Designing a nanobody against a glutathione S-transferase C-terminal domain protein

The target, a glutathione S-transferase C-terminal domain-containing protein from Gammaproteobacteria, possibly a single domain of it: MNILTPWAKASCSPPGERRWACLTRQALGDGMLDAAMLARYEGLVRHPKLQSEAWYKAQLEKIHAALDEIERQADILEALPLEIGTLTLGCALGYLDFRFPELDWRRDHPQAERWFAKFDHQPAMAATRPHV

The starting nanobody: QVQLVESGGGLVRPGGSLRLSCAASGSIFGMLDLGWYRQAPGKQRELVARISVLDRTNYADSVKGRFTISRDNAKNAVYLQMNSLKPEDTAVYYCNAELPGYAGVDYWGQGTQVTVSS

Predicted structure:
Amino acid sequence: MNILTPWAKASCSPPGERRWACLTRQALGDGMLDAAMLARYEGLVRHPKLQSEAWYKAQLEKIHAALDEIERQADILEALPLEIGTLTLGCALGYLDFRFPELDWRRDHPQAERWFAKFDHQPAMAATRPHV
Amino acid sequence: QVQLVESGGGLVRPGGSLRLSCAASGSIFGMLDLGWYRQAPGKQRELVARISVLDRTNYADSVKGRFTISRDNAKNAVYLQMNSLKPEDTAVYYCNAELPGYAGVDYWGQGTQVTVSS
């Protein structure tokens, strides 16, 4: 199921490198969401005797790498509009708040935290927050 | 089910050192975030140090540079090396474990007393 279907049609308006960067941000956010869901699948669905510590850790490593990259580019994100790239990153961070609160992703990512706090209050983000 | 048992507490003079250990039971130890919290009489329990499943560490400002958290997944153990102890470090120290991605699933030990006194 593609919960981002309404935002999958949001354009990365500028051609060239700006469009490429926007699509790359979409891929980064999608990758972080996938890793988070795979980590939860390992614990929630897979039988305890079949669980893989190494595979679980690899998913967490992908989450942390994505967080580090969002932190690195946070100043750029603050200058960008709501588009598929920034929306996908915001949805991914919101998902971590919902399902991985113990990760406390903000501690080592203060610039990403600043961007997300501003971004999270937009009405479109409220409509996209995951829930059970 | 994970069970946690702390050890290594005791009485030490200011400037001294102690090493706390927490032994964990269970097959999922390598999937757990681990930590030490402390509670002084009349105070709320506070974070001292945490170490993630990926060995990322986090310390309370009051203990940075003096305390070191480490884990040994082969022994199912987490440690807190406490150096340059001060009277304000006096508290019951608790071992904590959490499973990332499973909010509300955490485990606590019964605690070990650390007293720093002349």

The site is largely helical, with the target's Leu44, Tyr56 and Leu60 among charged residues such as Arg40, Lys57, Glu61 and Arg107. The nanobody reaches it through its binding loops, CDR1, CDR2 and CDR3. Numbering runs sequentially along each chain, without an antibody scheme.

All structures here are predicted, and all changes in binding are computed from them rather than measured. Each design is compared with its parent, the best design so far.

Q: What happens with valine in place of Leu54 in CDR2 and glutamate in place of Pro100 in CDR3?

A: The predicted effect is negative. In the parent, Leu54 lies against the target's Lys57, Leu60, Glu61 and His64, while Pro100 rests on target Tyr56 and hydrogen-bonds to it through the backbone. The variant cannot be placed reliably, and neither change can be blamed alone.

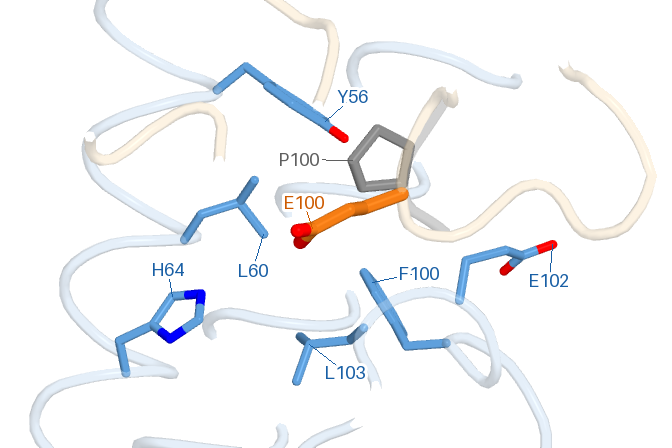
Glutamate in place of Pro100 near target Tyr56 and Leu60, with the old side chain gray, the new one orange and target residues blue. Each close-up shows one of several predicted models, with close polar atoms joined by dashes; the text counts only contacts that most of the models share.

Q: What about glycine in place of Ala103 in CDR3?

A: This is predicted to be harmful. Alanine touches target Pro101. Glycine removes a methyl group and may loosen the loop, but no dependable binding arrangement emerges to confirm that.

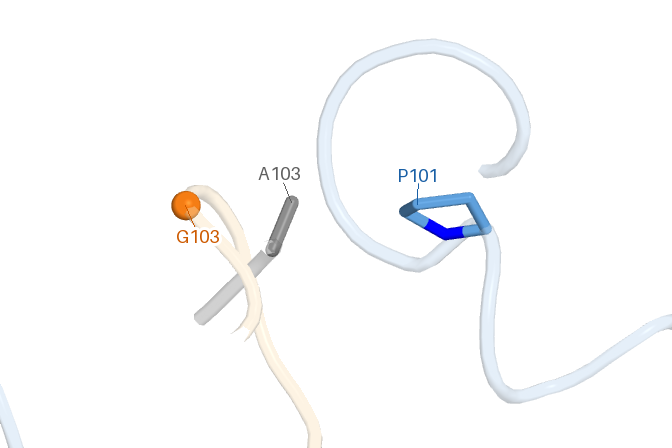
Glycine in place of Ala103, laid onto the parent's pose, beside target Pro101.

Q: How does arginine in place of Asn58 in CDR2 fare?

A: The design is more likely to bind, by the model, and becomes the parent. Arginine keeps asparagine's contact with target Arg107 and adds a salt bridge to target Asp104. That attraction apparently outweighs having positive charges close together.

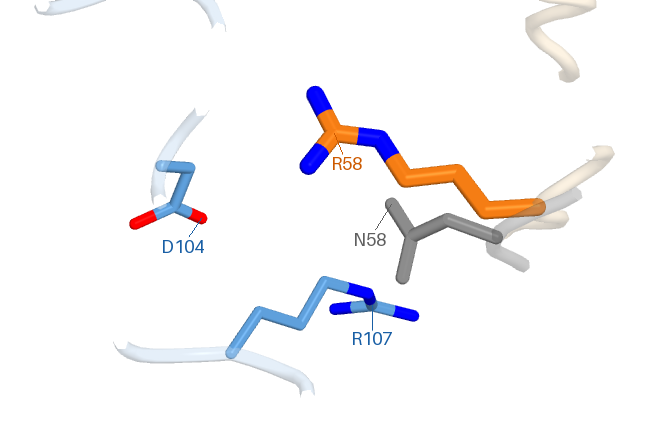
Arginine in place of Asn58, with target Asp104 and Arg107.

Q: What follows from aspartate in place of Gly30 in CDR1 and phenylalanine in place of Leu99 in CDR3?

A: Together they are predicted to be harmful. Gly30's backbone hydrogen bond to target Glu53 gives way to a contact between like charges, and binder Met31 loses touch with that glutamate. Phenylalanine meets target Gly43, whereas leucine only grazes target Tyr56 and Glu102. Repulsion is a plausible cause, though the changes are not tested separately.

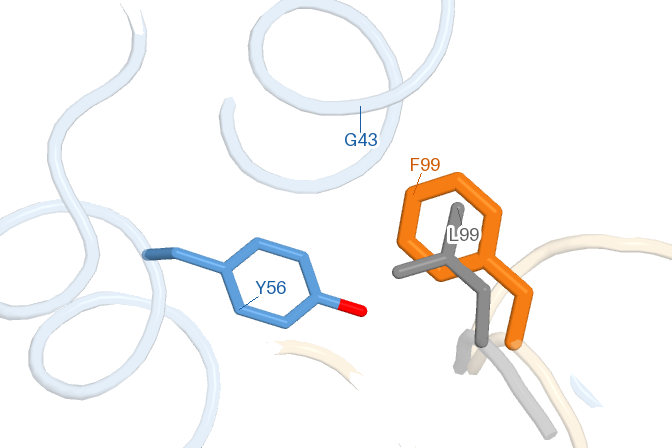
Phenylalanine in place of Leu99, with target Gly43 and Tyr56.

Q: What does lysine in place of Leu54 in CDR2 do?

A: The predicted effect is strongly negative. The model finds no trustworthy placement, so the new contacts are unknown. Leucine lies against target Leu60 and Lys57, where a positive charge may be unwelcome despite nearby Glu61.

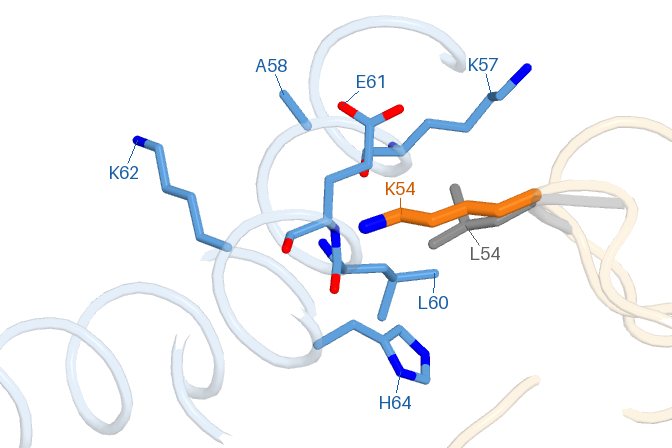
Lysine in place of Leu54, laid onto the parent's pose, near target Lys57, Leu60, Glu61 and His64.

Q: And arginine in place of Leu54?

A: This design is also far less likely to bind, by the model, and its position is again uncertain. The shared result suggests that this stretch of target helix prefers leucine's hydrocarbon to a long, positive side chain.

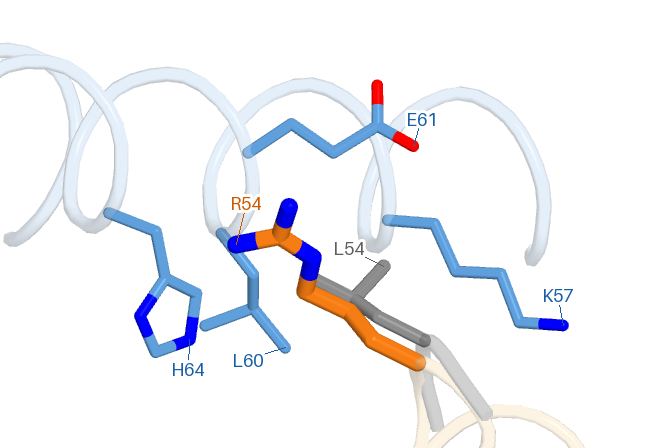
Arginine in place of Leu54, with target Lys57, Leu60, Glu61 and His64.

Q: What comes of reversing a CDR2 charge, with glutamate in place of Arg56?

A: The change is predicted to be harmful. Arginine lies against target His64, which the shorter glutamate scarcely reaches. Lost packing may account for the difference.

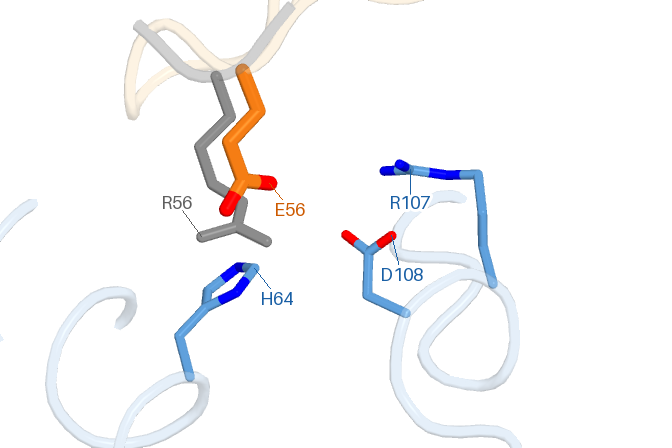
Glutamate in place of Arg56, with target His64, Arg107 and Asp108.

Q: How about asparagine in place of Tyr102 in CDR3?

A: The predicted effect is strongly positive, and this design becomes the parent. Tyrosine contacts target Gly43 and Leu44 and hydrogen-bonds to the Gly43 backbone. Asparagine keeps only the Leu44 contact, while binder Leu99 now settles against Gly43. Elsewhere, binder Gly30 loses its bond to target Glu53, and binder Leu54 its contact with target His64. A smaller residue may let the loop sit better, but the contacts alone do not explain so large a gain.

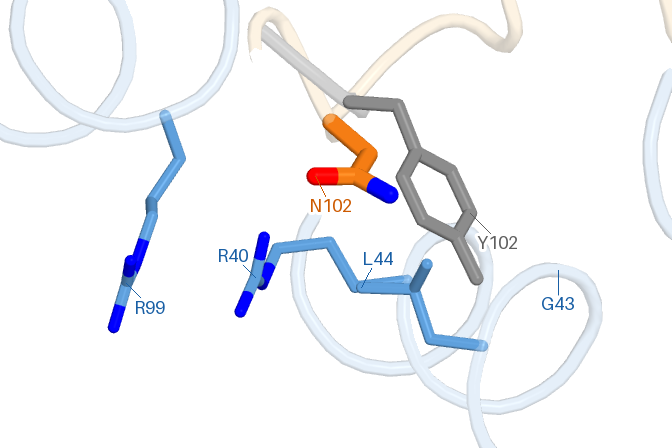
Asparagine in place of Tyr102, with target Arg40, Gly43, Leu44 and Arg99.

Q: What happens with isoleucine in place of Pro100 in CDR3?

A: By the model, the design is less likely to bind. The backbone hydrogen bond to target Tyr56 survives, but the side chain leaves the target's Tyr56 and Leu60 for its Phe100 and Glu102. Proline's ring probably supplies both a close fit and a useful restraint on the loop.

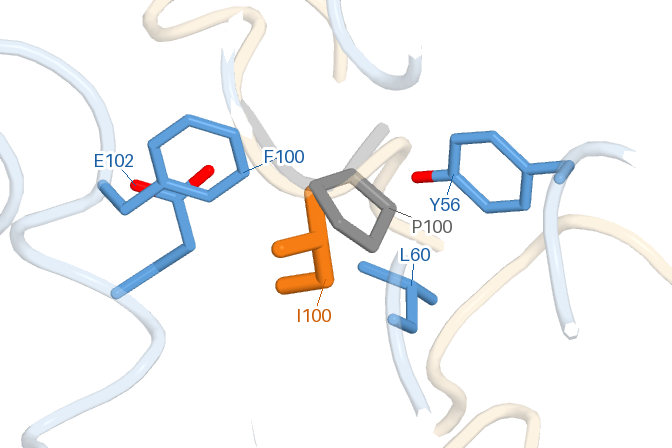
Isoleucine in place of Pro100, with target Tyr56, Leu60, Phe100 and Glu102.

Q: How does tryptophan in place of Arg58 in CDR2 compare?

A: Its predicted effect is negative. Tryptophan still touches target Arg107, and binder Leu54 regains target His64, but the salt bridge to target Asp104 disappears. Charge therefore seems to matter more here than bulk.

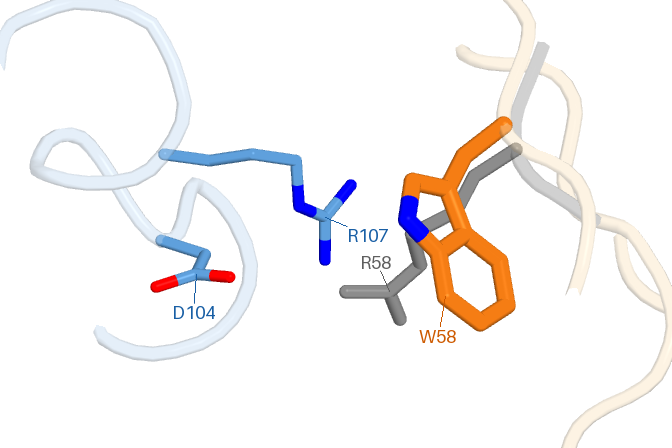
Tryptophan in place of Arg58, with target Asp104 and Arg107.

Q: What about leucine in place of Ile28 in CDR1, together with glycine in place of Ala103 in CDR3?

A: The pair is predicted to be helpful, and both changes carry forward. Residue 28 stays peripheral, brushing target Glu53 as well as Gln51. Alanine only skims the target's Arg99, Pro101 and Glu102, whereas glycine forms a backbone-to-backbone hydrogen bond with Arg99. The same glycine is predicted to be harmful in the starting design, so its effect may depend on the intervening changes, perhaps neighboring Asn102. Leu28 may also contribute.

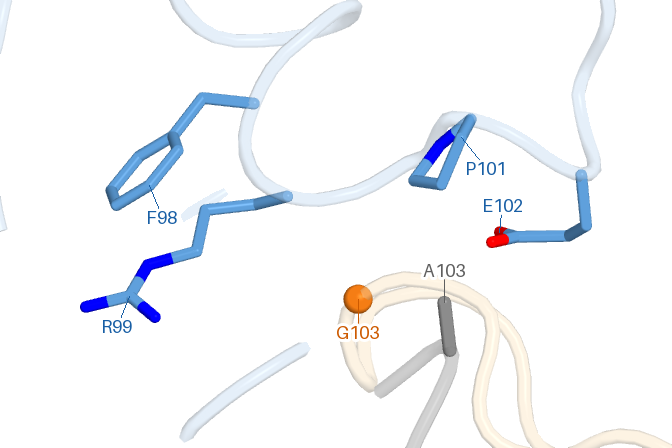
Glycine in place of Ala103, with target Phe98, Arg99, Pro101 and Glu102.

Q: What results from methionine in place of Leu54 in CDR2 and arginine in place of Gly103 in CDR3?

A: The design is much less likely to bind, by the model. Methionine keeps leucine's contacts with target Lys57, Leu60 and Glu61. Arginine loses the backbone bond to target Arg99 and makes only glancing contact. The binder's Val53, Leu99 and Pro100 also part from target Tyr56, Leu44 and Leu60, respectively. This suggests that arginine displaces the loop, although methionine may share the blame.

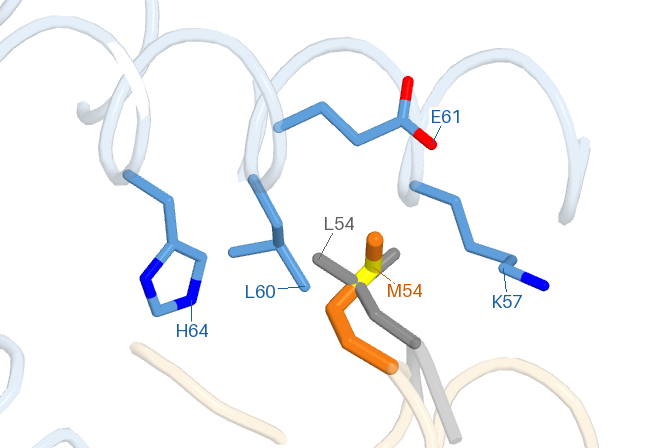
Methionine in place of Leu54, with target Lys57, Leu60, Glu61 and His64.

Q: What happens with tryptophan in place of both Val53 in CDR2 and Pro100 in CDR3?

A: The combination is predicted to be very harmful. Both original residues sit against target Tyr56 and Leu60. The nanobody now docks differently, with Trp53 on target Ala58, Glu61 and Lys62, and Trp100 on target Leu28, Gly31 and Lys62. The original fit probably cannot accommodate both large rings.

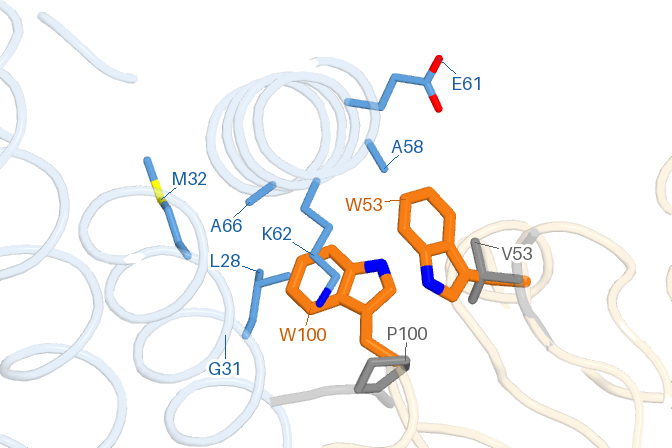
Tryptophan in place of Val53 and Pro100, with the old binder laid onto the new pose, near target Leu28, Gly31, Ala58, Glu61 and Lys62.

Q: How does isoleucine in place of Asn102 in CDR3 fare?

A: The predicted effect is strongly negative. Isoleucine adds target Arg40 and Gly43 to the existing Leu44 contact. However, binder Arg56 and Gly103 lose their hydrogen bonds to target His64 and Arg99, and binder Leu99 leaves target Leu44. The branched side chain seems to gain local packing at the expense of the wider fit.

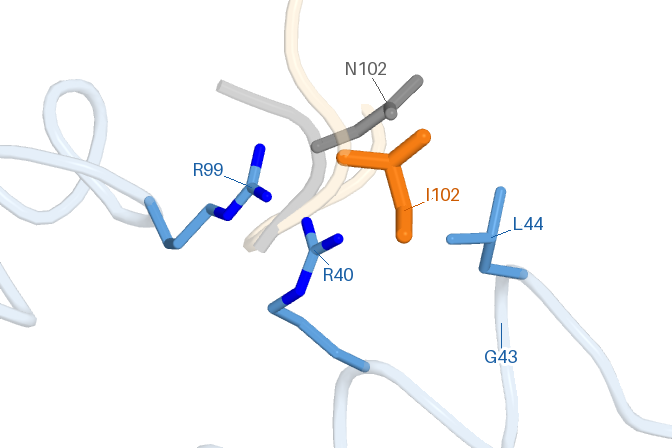
Isoleucine in place of Asn102, with target Arg40, Gly43, Leu44 and Arg99.

Q: What does tryptophan in place of Gly101 in CDR3 do?

A: It makes the design far less likely to bind, by the model. Glycine's backbone hydrogen bonds to target Arg40 and Glu102 are replaced by packing against target Arg40, Gly43, Leu44, Tyr56 and Phe100. Binder Asn102 gains hydrogen bonds to target Phe98 and Arg99, but binder Arg56 loses its bond to target His64, and binder Leu99 leaves Gly43. The added contacts apparently cannot repay the loss of glycine's close backbone approach.

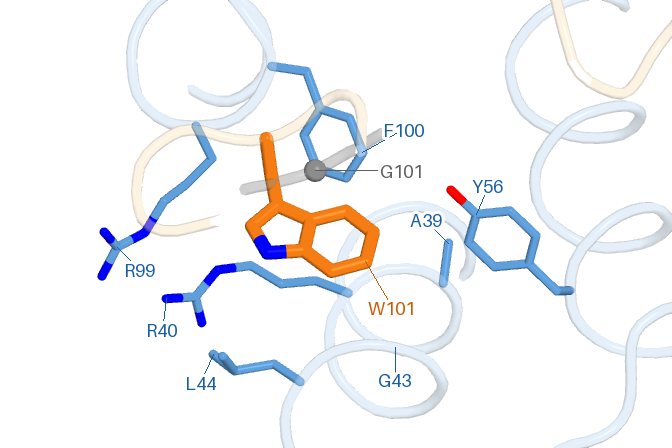
Tryptophan in place of Gly101, with target Arg40, Gly43, Leu44, Tyr56 and Phe100.

The best design carries Leu28, Arg58, Asn102 and Gly103. Its interface is confidently predicted, and by the model it is far more likely to bind than the starting nanobody.

Its sequence: QVQLVESGGGLVRPGGSLRLSCAASGSLFGMLDLGWYRQAPGKQRELVARISVLDRTRYADSVKGRFTISRDNAKNAVYLQMNSLKPEDTAVYYCNAELPGNGGVDYWGQGTQVTVSS

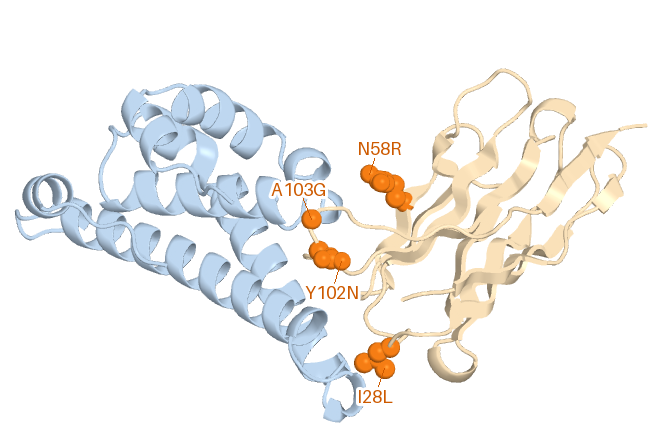
The final complex, with the target pale blue, the binder pale orange and side chains that differ from the start as orange spheres.

For this target, the predictions favor moderately sized nonpolar side chains around its Tyr56 and Leu60, supplied by the binder's Met31, Val53, Leu54 and Pro100. They also favor arginines in CDR2: Arg58 pairs with target Asp104, while Arg56 ends up pairing with target Glu61 and hydrogen-bonding to His64. In CDR3, they favor Leu99 and a small, polar Asn102 against target Leu44, with Gly101 and, in this setting, Gly103 offering backbone hydrogen bonds to target Arg40, Glu102 and Arg99.

The predictions argue against positive charge at binder position 54, giving up either arginine, replacing Pro100, or adding bulk at positions 101 to 103, even where a larger residue touches more of the target.